# Reading an antibody interface, one replacement at a time

Our starting design is an antibody Fv that sits against a mostly helical face of its target, the Activator of Hsp90 ATPase homolog 1-like protein from Streptomyces. All structures and binding effects here are computed, and none has been measured.

Target sequence: MSLNQFETVTPEGFSLPKAAVKLVNTAALAGWSTGWQWDEDSGGSPFVTVHVADRDTREYFKYTWHSRDTGTLRLRSKLHQAQAGAPWTDGPSVQAAMFRTREVADQRS

Starting design: VH: QVQLQESGAGLVKPSETLSLTCGVAGGSISDYNWSWIRQPPGKGLEWIGEINPSGSPNYNPSLKSRVTISVDTSKSQFSLKLSSVTAADTAVYYCARQGDSDDAGSYFEYWGQGTLVTVSS VL: DIQMTQSPSILSASVGDRVTITCRASQSIIGGLAWYQQKPGKAPTLVIYDASKLQSGVPSRFSGTESGTEFTLTISSLQPDDFATYYCQQYLLPPFTFGQGTKLEIK

Predicted structure:
């Protein structure tokens, strides 16, 4: 029914990117499940993955910001799954995902 | 550098529909989100709504029942229709390009020069 | 809706002064704030985005800061060209909302 929210320890000197926070807040207000997870690559560079999913269809967006090479978070991965069981495909911009969550909510109200 | 130009009738009768078009030159309409903003004479700014390149709009709830924003990528244009206008809709209307959509940058990076629309009998 | 309250409504200052305009959000907006300059009869122009990042082509005397829900626009040494009305705008959540404006009067 709902996606479990993922909360991990924020690496020192880092915070969620503004776009990630906007996506999470917009999706949550639209009734989607939301979460994020911090991790490090093999070289110790932090990254964060944001998950937003429709509670009914499990239409799913997954975005990863990574600090490798620059020391600051940059968007490196955008993935979309049209519904539970569908293949993962290249996802739209963060802003387009925000529009999609609002669009789905509007269609249901 | 992207250039935006509003066009449409400057005078609209009450209860009729305000219709404007924004022409986009010097950039790809497909790579950004686009907004309409208005400013009544001598007053502040109000966001009307936005549209993404796939044609999905998002409207200010205060206007949502009366507003339609659409995009025509083949003409590099997007448009505003506002129905059932009253004197309160008299304003300078601006079109604008939003910032980087990967950063969810819903600030207005480039603006058209604006066009005054007067609602009068 | 997120409300943006600017202060002061009118600010009078002399060329060379340091001036500060304040914008307060009704809730946390996590730096999702822009500042615009508007001269009479002209469209607004972007000065600052992401609370503190200077738009290309804007003079370095302009700066922005964020503390909690309070945001400031500072002009370190006011020039005649800076006479304008300034607006803040939040873009965390729609509807995207503007402050009511601060008219900066020179002399």
């Amino acid at each position: 029914m709902s996606l479990n929210q993922f909360e991990t320890v924020t690496p020192e000197g880092f915070s969620l990117p503004k776009a990630a926070v906007k996506l999470v807040n917009t999706a949550a207000l639209a009734g989607w499940s939301t979460g994020w997870q911090w991790d490090e690559d093999s070289g110790g560079s932090p990254f964060v993955t944001v998950h937003v999913a429709d509670r009914d269809t499990r239409e799913y967006f997954k975005y990863t910001w990574h600090s490798r090479d620059t020391g600051t978070l940059r968007l490196r991965s955008k993935l979309h799954q049209a519904q539970a069981g569908a293949p993962w495909t290249d996802g739209p911009s963060v802003q387009a995902a925000m529009f999609r969550t609002r669009e789905v909510a509007d269609q249901r109200s | 550098q992207v250039q935006l130009q509003e066009s449409g009738a400057g005078l609209v009768k009450p209860s009729e529909t305000l219709s404007l078009t924004c022409g986009v030159a010097g950039g790809s309409i497909s790579d950004y989100n686009w907004s309409w903003i208005r400013q009544p004479p001598g007053k502040g700014l109000e966001w009307i709504g936005e549209i993404n390149p796939s044609g999905s709009p998002n409207y200010n709830p205060s206007l949502k029942s009366r507003v339609t924003i659409s995009v025509d990528t083949s003409k590099s244009q997007f448009s505003l229709k506002l129905s059932s206008v009253t004197a309160a809709d008299t304003a300078v209307y601006y079109c604008a390009r939003q910032g980087d959509s990967d950063d969810a940058g819903s600030y207005f990076e480039y603006w058209g020069q604006g066009t005054l629309v007067t609602v009068s009998s | 809706d997120i409300q943006m309250t600017q202060s002061p409504s009118i600010l009078s200052a002399s060329v060379g002064d340091r001036v500060t305009i304040t914008c307060r959000a009704s809730q946390s907006i996590i730096g999702g704030l822009a500042w615009y300059q508007q001269k009479p009869g002209k469209a607004p122009t972007l000065v600052i985005y992401d609370a503190s990042k200077l738009q290309s082509g804007v003079p370095s005397r302009f700066s922005g800061t964020e503390s909690g829900t309070e945001f400031t626009l500072t002009i370190s040494s006011l020039q005649p060209d800076d006479f304008a009305t300034y607006y803040c705008q939040q873009y965390l959540l729609p509807p995207f909302t503007f402050g009511q404006g601060t008219k900066l009067e020179i002399k």

The prefixes H: and L: mark the antibody's heavy and light chains, and target residues have no prefix. Numbering runs sequentially along each chain.

On the heavy side, H:N33 and the third loop hydrogen-bond to Q95, while the second loop gathers around F99. Salt bridges join H:E50 to R102 and H:D102 to K78, and H:A104 nestles against A19 and K22. The light chain follows the helix from K18 to L29 and reaches R102 through L:P94.

## Step 1: L:K53->D + L:L92->I

What happens if we reverse a charge in the second light loop and swap leucine for isoleucine in the third?

Prediction: The pair ranks better than the start and becomes the best design so far.

L:K53 has no lasting partner, whereas aspartate forms a salt bridge with K18, plausibly turning repulsion into attraction. L:I92 keeps leucine's contact with K22, reaches N25 and adds a backbone hydrogen bond with T26. Elsewhere, L:D50 and H:G105 gain backbone hydrogen bonds with K18 and Q95 respectively, while H:S106 loses its bond to Q95. Either replacement, or both, could account for the gain.

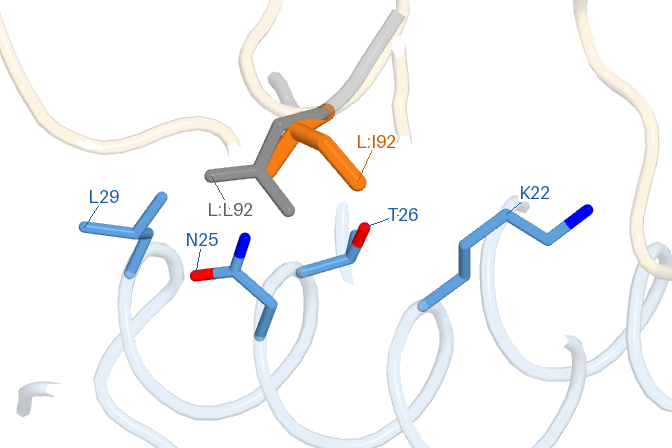
L:L92->I beside K22, N25 and T26, with the old binder laid onto the new pose, the old side chain gray, the new one orange and target residues blue. These views use one predicted model apiece and draw its polar contacts as dashes; only those that persist from model to model count as bonds in the text.

## Step 2: H:A104->L

How does leucine compare with alanine in the third heavy loop?

Prediction: It ranks far worse than the best design so far, so alanine stays.

H:A104 fits among A19, K22 and V94 and shares a backbone hydrogen bond with K22. The leucine variant cannot be placed reliably on the target, leaving no new contacts to read. Crowding between the helices is a reasonable inference.

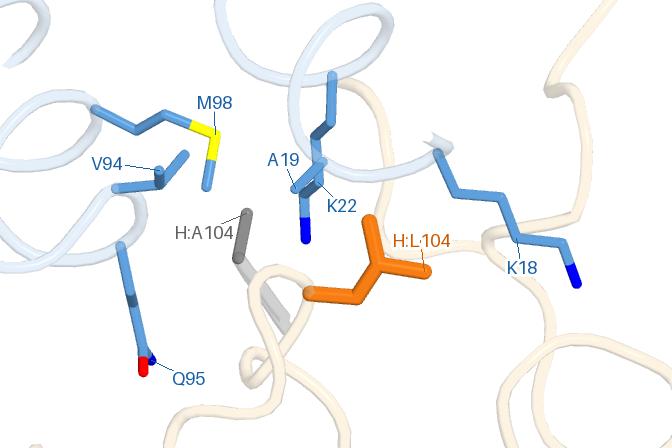
H:A104->L among A19, K22, V94 and M98.

## Step 3: H:A104->N + L:I30->N

What about asparagine there, with another in the first light loop?

Prediction: This variant is predicted to bind far worse, and neither replacement is kept.

Alanine's nonpolar contacts and L:I30's contact with V21 give way to an uncertain binding arrangement. Amides are costly to bury without hydrogen-bond partners, and asparagine is also bulkier than alanine, but we cannot tell which position matters more.

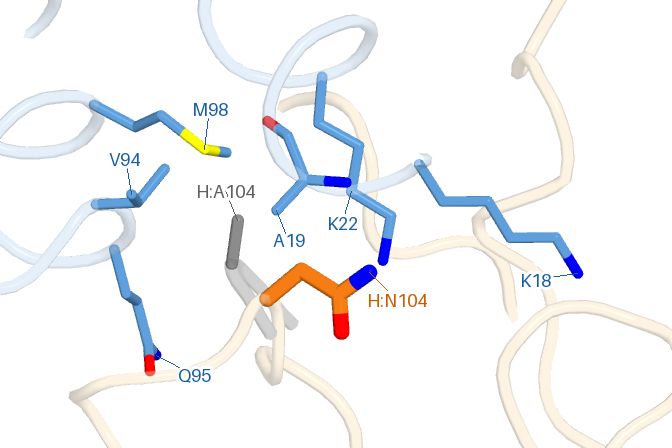
H:A104->N with A19, K22, V94 and M98 around it.

## Step 4: L:Q27->Y

Does it matter whether glutamine or tyrosine stands near the beginning of the first light loop?

Prediction: Tyrosine ranks better and is carried forward.

Neither residue touches the target consistently. Farther away, H:D102 picks up contact with S93 and H:S106 regains its bond to Q95, while H:N52 and H:N58 leave F99 and H:S56 loses a hydrogen bond to E103. These mixed shifts do not explain the gain.

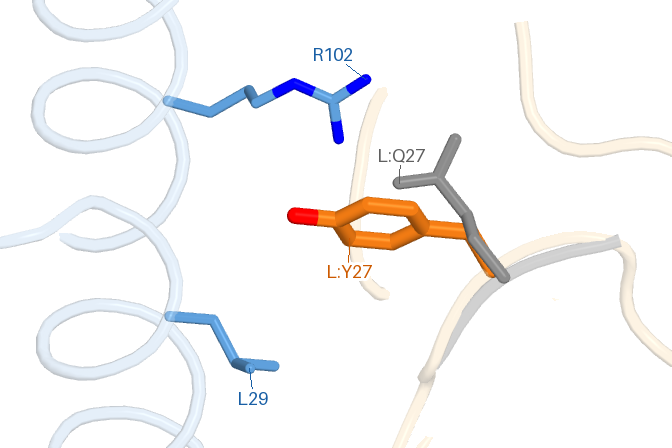
L:Q27->Y with L29 and R102, the old binder overlaid on the new pose.

## Step 5: L:D53->Q

Suppose this aspartate becomes a neutral, polar glutamine. What follows?

Prediction: The design ranks far worse, and we retain aspartate.

Glutamine cannot reproduce the salt bridge from L:D53 to K18, and no dependable pose emerges. Because this replacement comes alone, it suggests that the negative charge matters, though it does not divide the credit for step 1.

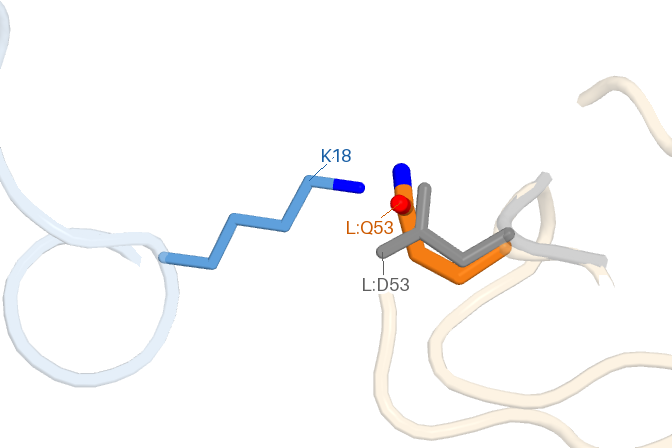
L:D53->Q and K18, with the variant laid onto the earlier design's pose.

## Step 6: H:N33->G

What does removing a side chain from the first heavy loop do?

Prediction: With glycine, the antibody is predicted to bind better, making this the best design so far.

By now H:N33 only grazes Q95, and glycine makes no persistent contact. Extra room or backbone freedom may help the loops settle, but the contacts themselves offer no explanation.

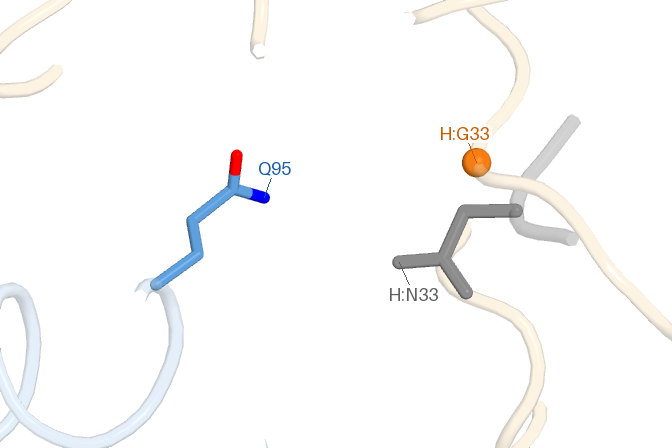
H:N33->G shown with Q95.

## Step 7: H:D102->Y + H:D103->K

How do tyrosine and lysine fare in place of two neighboring aspartates?

Prediction: Together they rank far worse, so both aspartates remain.

H:D102 lies against L75, K78 and S93 and forms a salt bridge with K78, while H:D103 has a backbone hydrogen bond with K22. The variant's placement is too uncertain to interpret. Removing two acids and adding a positive charge near target lysines probably spoils the charge match, although neither replacement is tested alone.

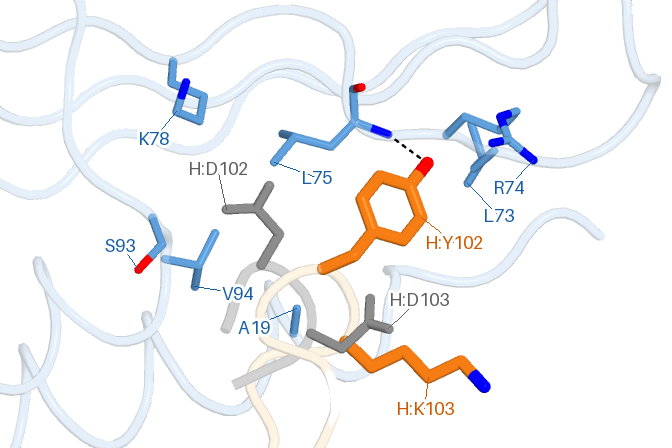
H:D102->Y + H:D103->K with A19, R74, L75, K78 and S93.

## Step 8: H:E50->W + H:S101->P

What if the second heavy loop takes a tryptophan and the third a proline?

Prediction: The combination ranks better, and both join the best design so far.

H:E50, paired with R102 at the start, now merely brushes F99. Tryptophan's broad ring rests against both F99 and Q95. Proline preserves serine's backbone-to-backbone hydrogen bond with Q95 and adds close contact with S93 and Q95. Fuller packing and a stiffer loop are both plausible contributions, and we cannot separate them.

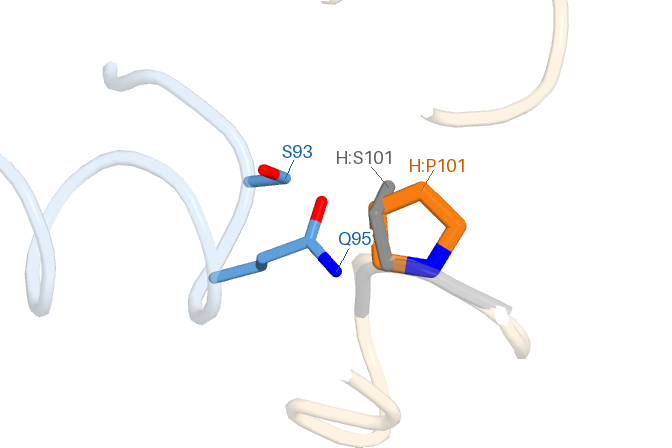
H:S101->P next to S93 and Q95.

## Step 9: L:I92->Y

How does an aromatic ring do at this position in the third light loop?

Prediction: It is predicted to bind worse, so we keep isoleucine.

L:I92 touches K22 and T26, whereas tyrosine touches T26 and R102. H:A104 also loses its packing against K22. New contacts from H:D102 to the V94 backbone and from L:I30 to L29 apparently fail to offset the looser fit around that lysine.

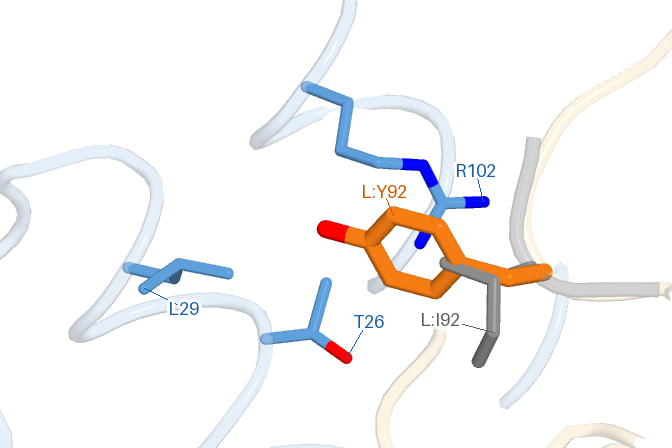
L:I92->Y near T26, L29 and R102, with the old binder superimposed on the new pose.

## Step 10: H:A104->V

Valine is smaller than leucine and less polar than asparagine. Where does it land?

Prediction: It ranks far worse than alanine, which stays.

Valine still meets A19, K22 and M98 and adds V94, whose backbone also gains a bond from H:D102. However, alanine's backbone hydrogen bond with K22 disappears. Extra bulk may displace the loop, a reading that also fits the leucine and asparagine variants.

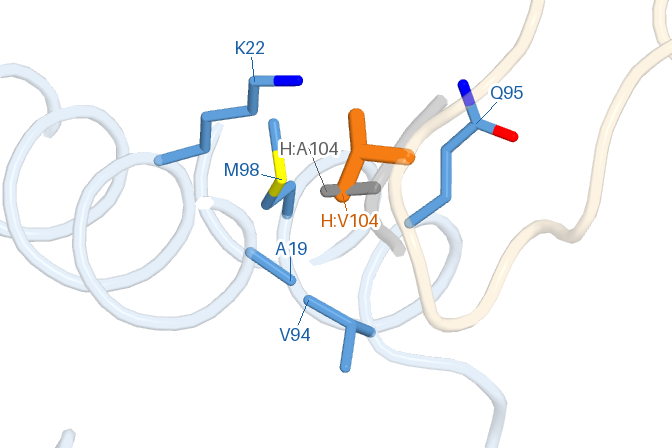
H:A104->V amid A19, K22, V94 and M98.

## Step 11: L:I30->P

What does proline do in the first light loop?

Prediction: The antibody is predicted to bind far worse, and the replacement is dropped.

Isoleucine reaches M1, V21 and N25, while proline retains only N25. Across the interface, H:P101 loses its packing against Q95. Proline's short reach and constrained backbone may both contribute.

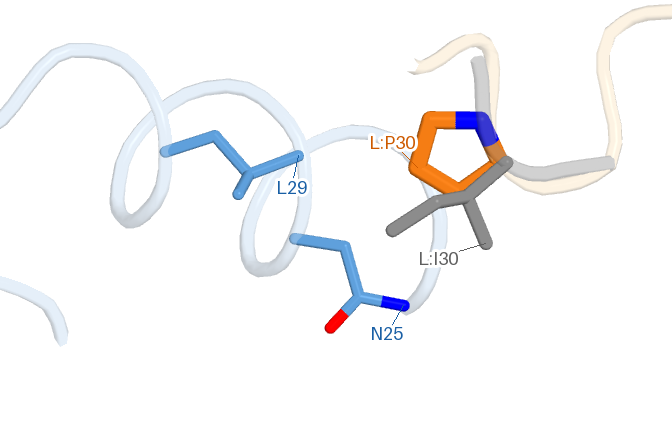
L:I30->P with N25 and L29, the old binder placed onto the new pose.

## Step 12: L:S28->T + L:Y91->P

And if threonine enters the first light loop while proline enters the third?

Prediction: This pair ranks worse, leaving the best design so far unchanged.

L:S28 skims N25 and L29, and threonine skims only L29. The faint contact between L:Y91 and K22 vanishes with proline. H:A104 loses its backbone hydrogen bond with K22, though H:D102 gains a bond to the V94 backbone. Disturbance around K22 is a possible cause, but we cannot assign it to either replacement.

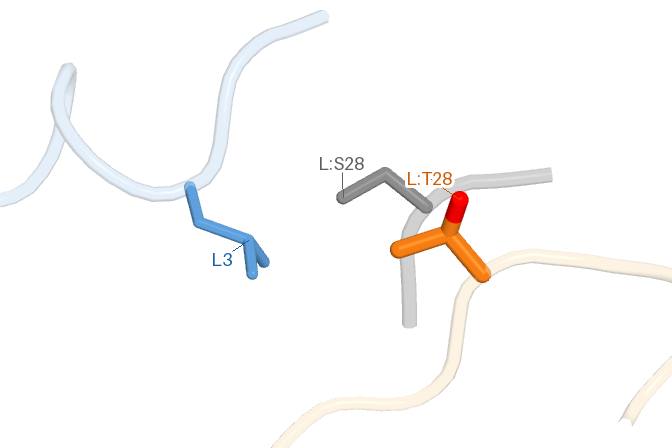
L:S28->T shown with the target's leucine L3.

## Step 13: L:L93->W

What comes of exchanging this leucine for the larger tryptophan?

Prediction: Tryptophan ranks better, and we carry it forward.

At this stage leucine leans only on R102. Tryptophan keeps that contact and extends to T26, L29 and A30. Its ring spans two helices, probably covering nonpolar surface that leucine leaves exposed, and aromatic faces can also pair favorably with arginine.

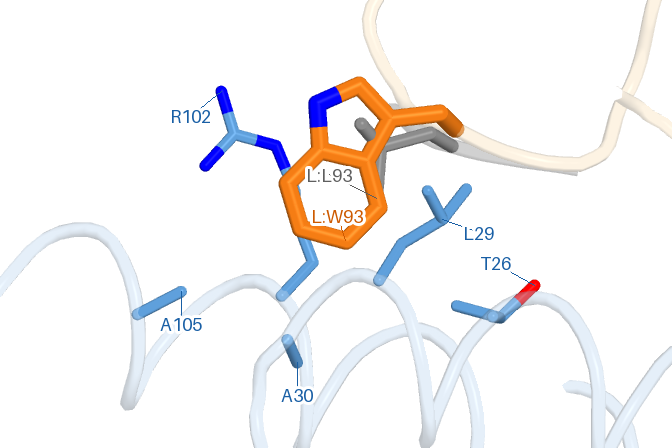
L:L93->W among T26, L29, A30 and R102.

## Step 14: L:I29->G + L:W93->R

How does the design respond to glycine in the first light loop and arginine in the third?

Prediction: It is predicted to bind far worse, so both are set aside.

Arginine holds on to L29 and R102 but gives up T26 and A30, and it brings a positive charge close to R102. Glycine turns a glancing contact with N25 into a backbone hydrogen bond. Meanwhile, L:I30 loses its own bond to N25 and its contact with V21, and L:I92 leaves N25. Repulsion and a loosened loop could each play a part.

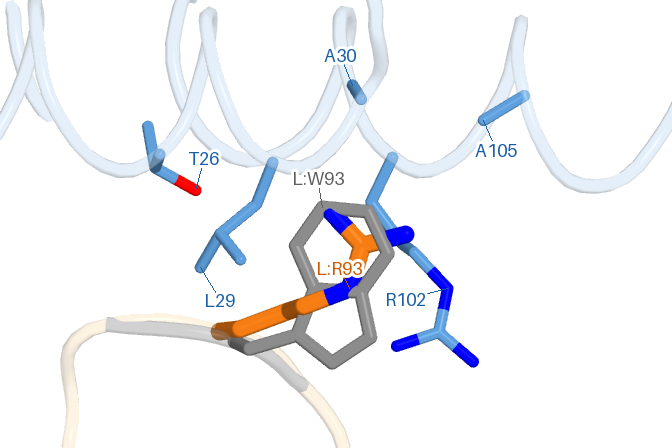
L:W93->R with T26, L29, A30 and R102.

## Step 15: H:D103->E + L:S52->Q

What if we lengthen two side chains without changing their charges?

Prediction: The variant ranks about the same, and the best design so far stands.

Glutamate preserves the backbone hydrogen bond that H:D103 makes with K22. Glutamine loses serine's hydrogen bond to K18, L:D50 loses its backbone bond there, and L:I30 no longer rests against N25. The contacts do not show why these losses cost so little.

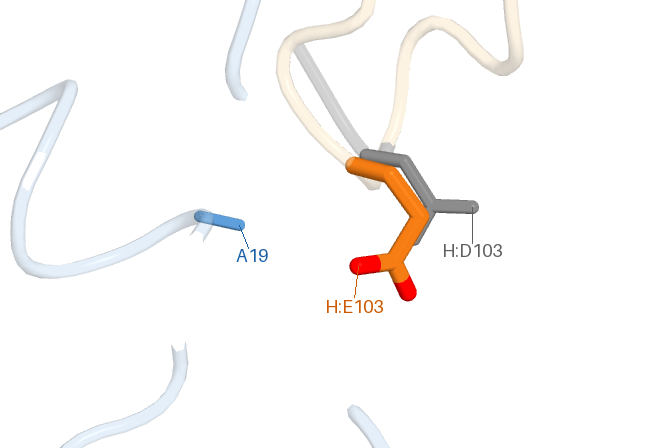
H:D103->E shown with A19.

## The best design overall

The design from step 13 comes out on top and ranks far better than the start, with a confidently predicted interface. It carries H:N33->G + H:E50->W + H:S101->P + L:Q27->Y + L:K53->D + L:L92->I + L:L93->W.

Final design: VH: QVQLQESGAGLVKPSETLSLTCGVAGGSISDYGWSWIRQPPGKGLEWIGWINPSGSPNYNPSLKSRVTISVDTSKSQFSLKLSSVTAADTAVYYCARQGDPDDAGSYFEYWGQGTLVTVSS VL: DIQMTQSPSILSASVGDRVTITCRASYSIIGGLAWYQQKPGKAPTLVIYDASDLQSGVPSRFSGTESGTEFTLTISSLQPDDFATYYCQQYIWPPFTFGQGTKLEIK

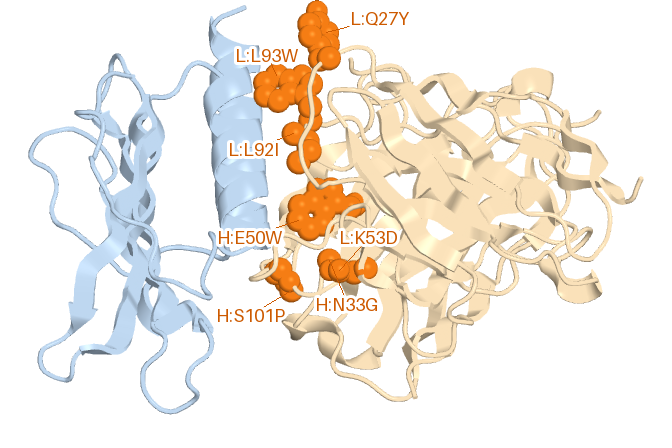
The whole final complex, with the target pale blue, the antibody pale orange and side chains that differ from the start as orange spheres.

## What does this target want from a binder?

The predictions favor acids facing the target's lysines: L:D53 at K18, L:D50 at K22 and H:D102 at K78. They favor branched nonpolar side chains along the helix from V21 to T26, supplied by L:I30 and L:I92. Broad rings suit two sites, with L:W93 bridging L29 and R102 and H:W50 covering Q95 and F99. The latter is tested only together with H:P101, whose backbone bonds to Q95.

At H:A104, the preference is for a small residue that preserves the backbone bond with K22. H:G33 and L:Y27 are also favored, for reasons the contacts leave open.

The predictions argue against enlarging H:A104, neutralizing L:D53, and replacing L:I30 with proline or L:I92 with tyrosine. Paired replacements also caution against positive charge near the target's lysines or R102. Before adding bulk anywhere, check that the modelled contacts around K22 survive.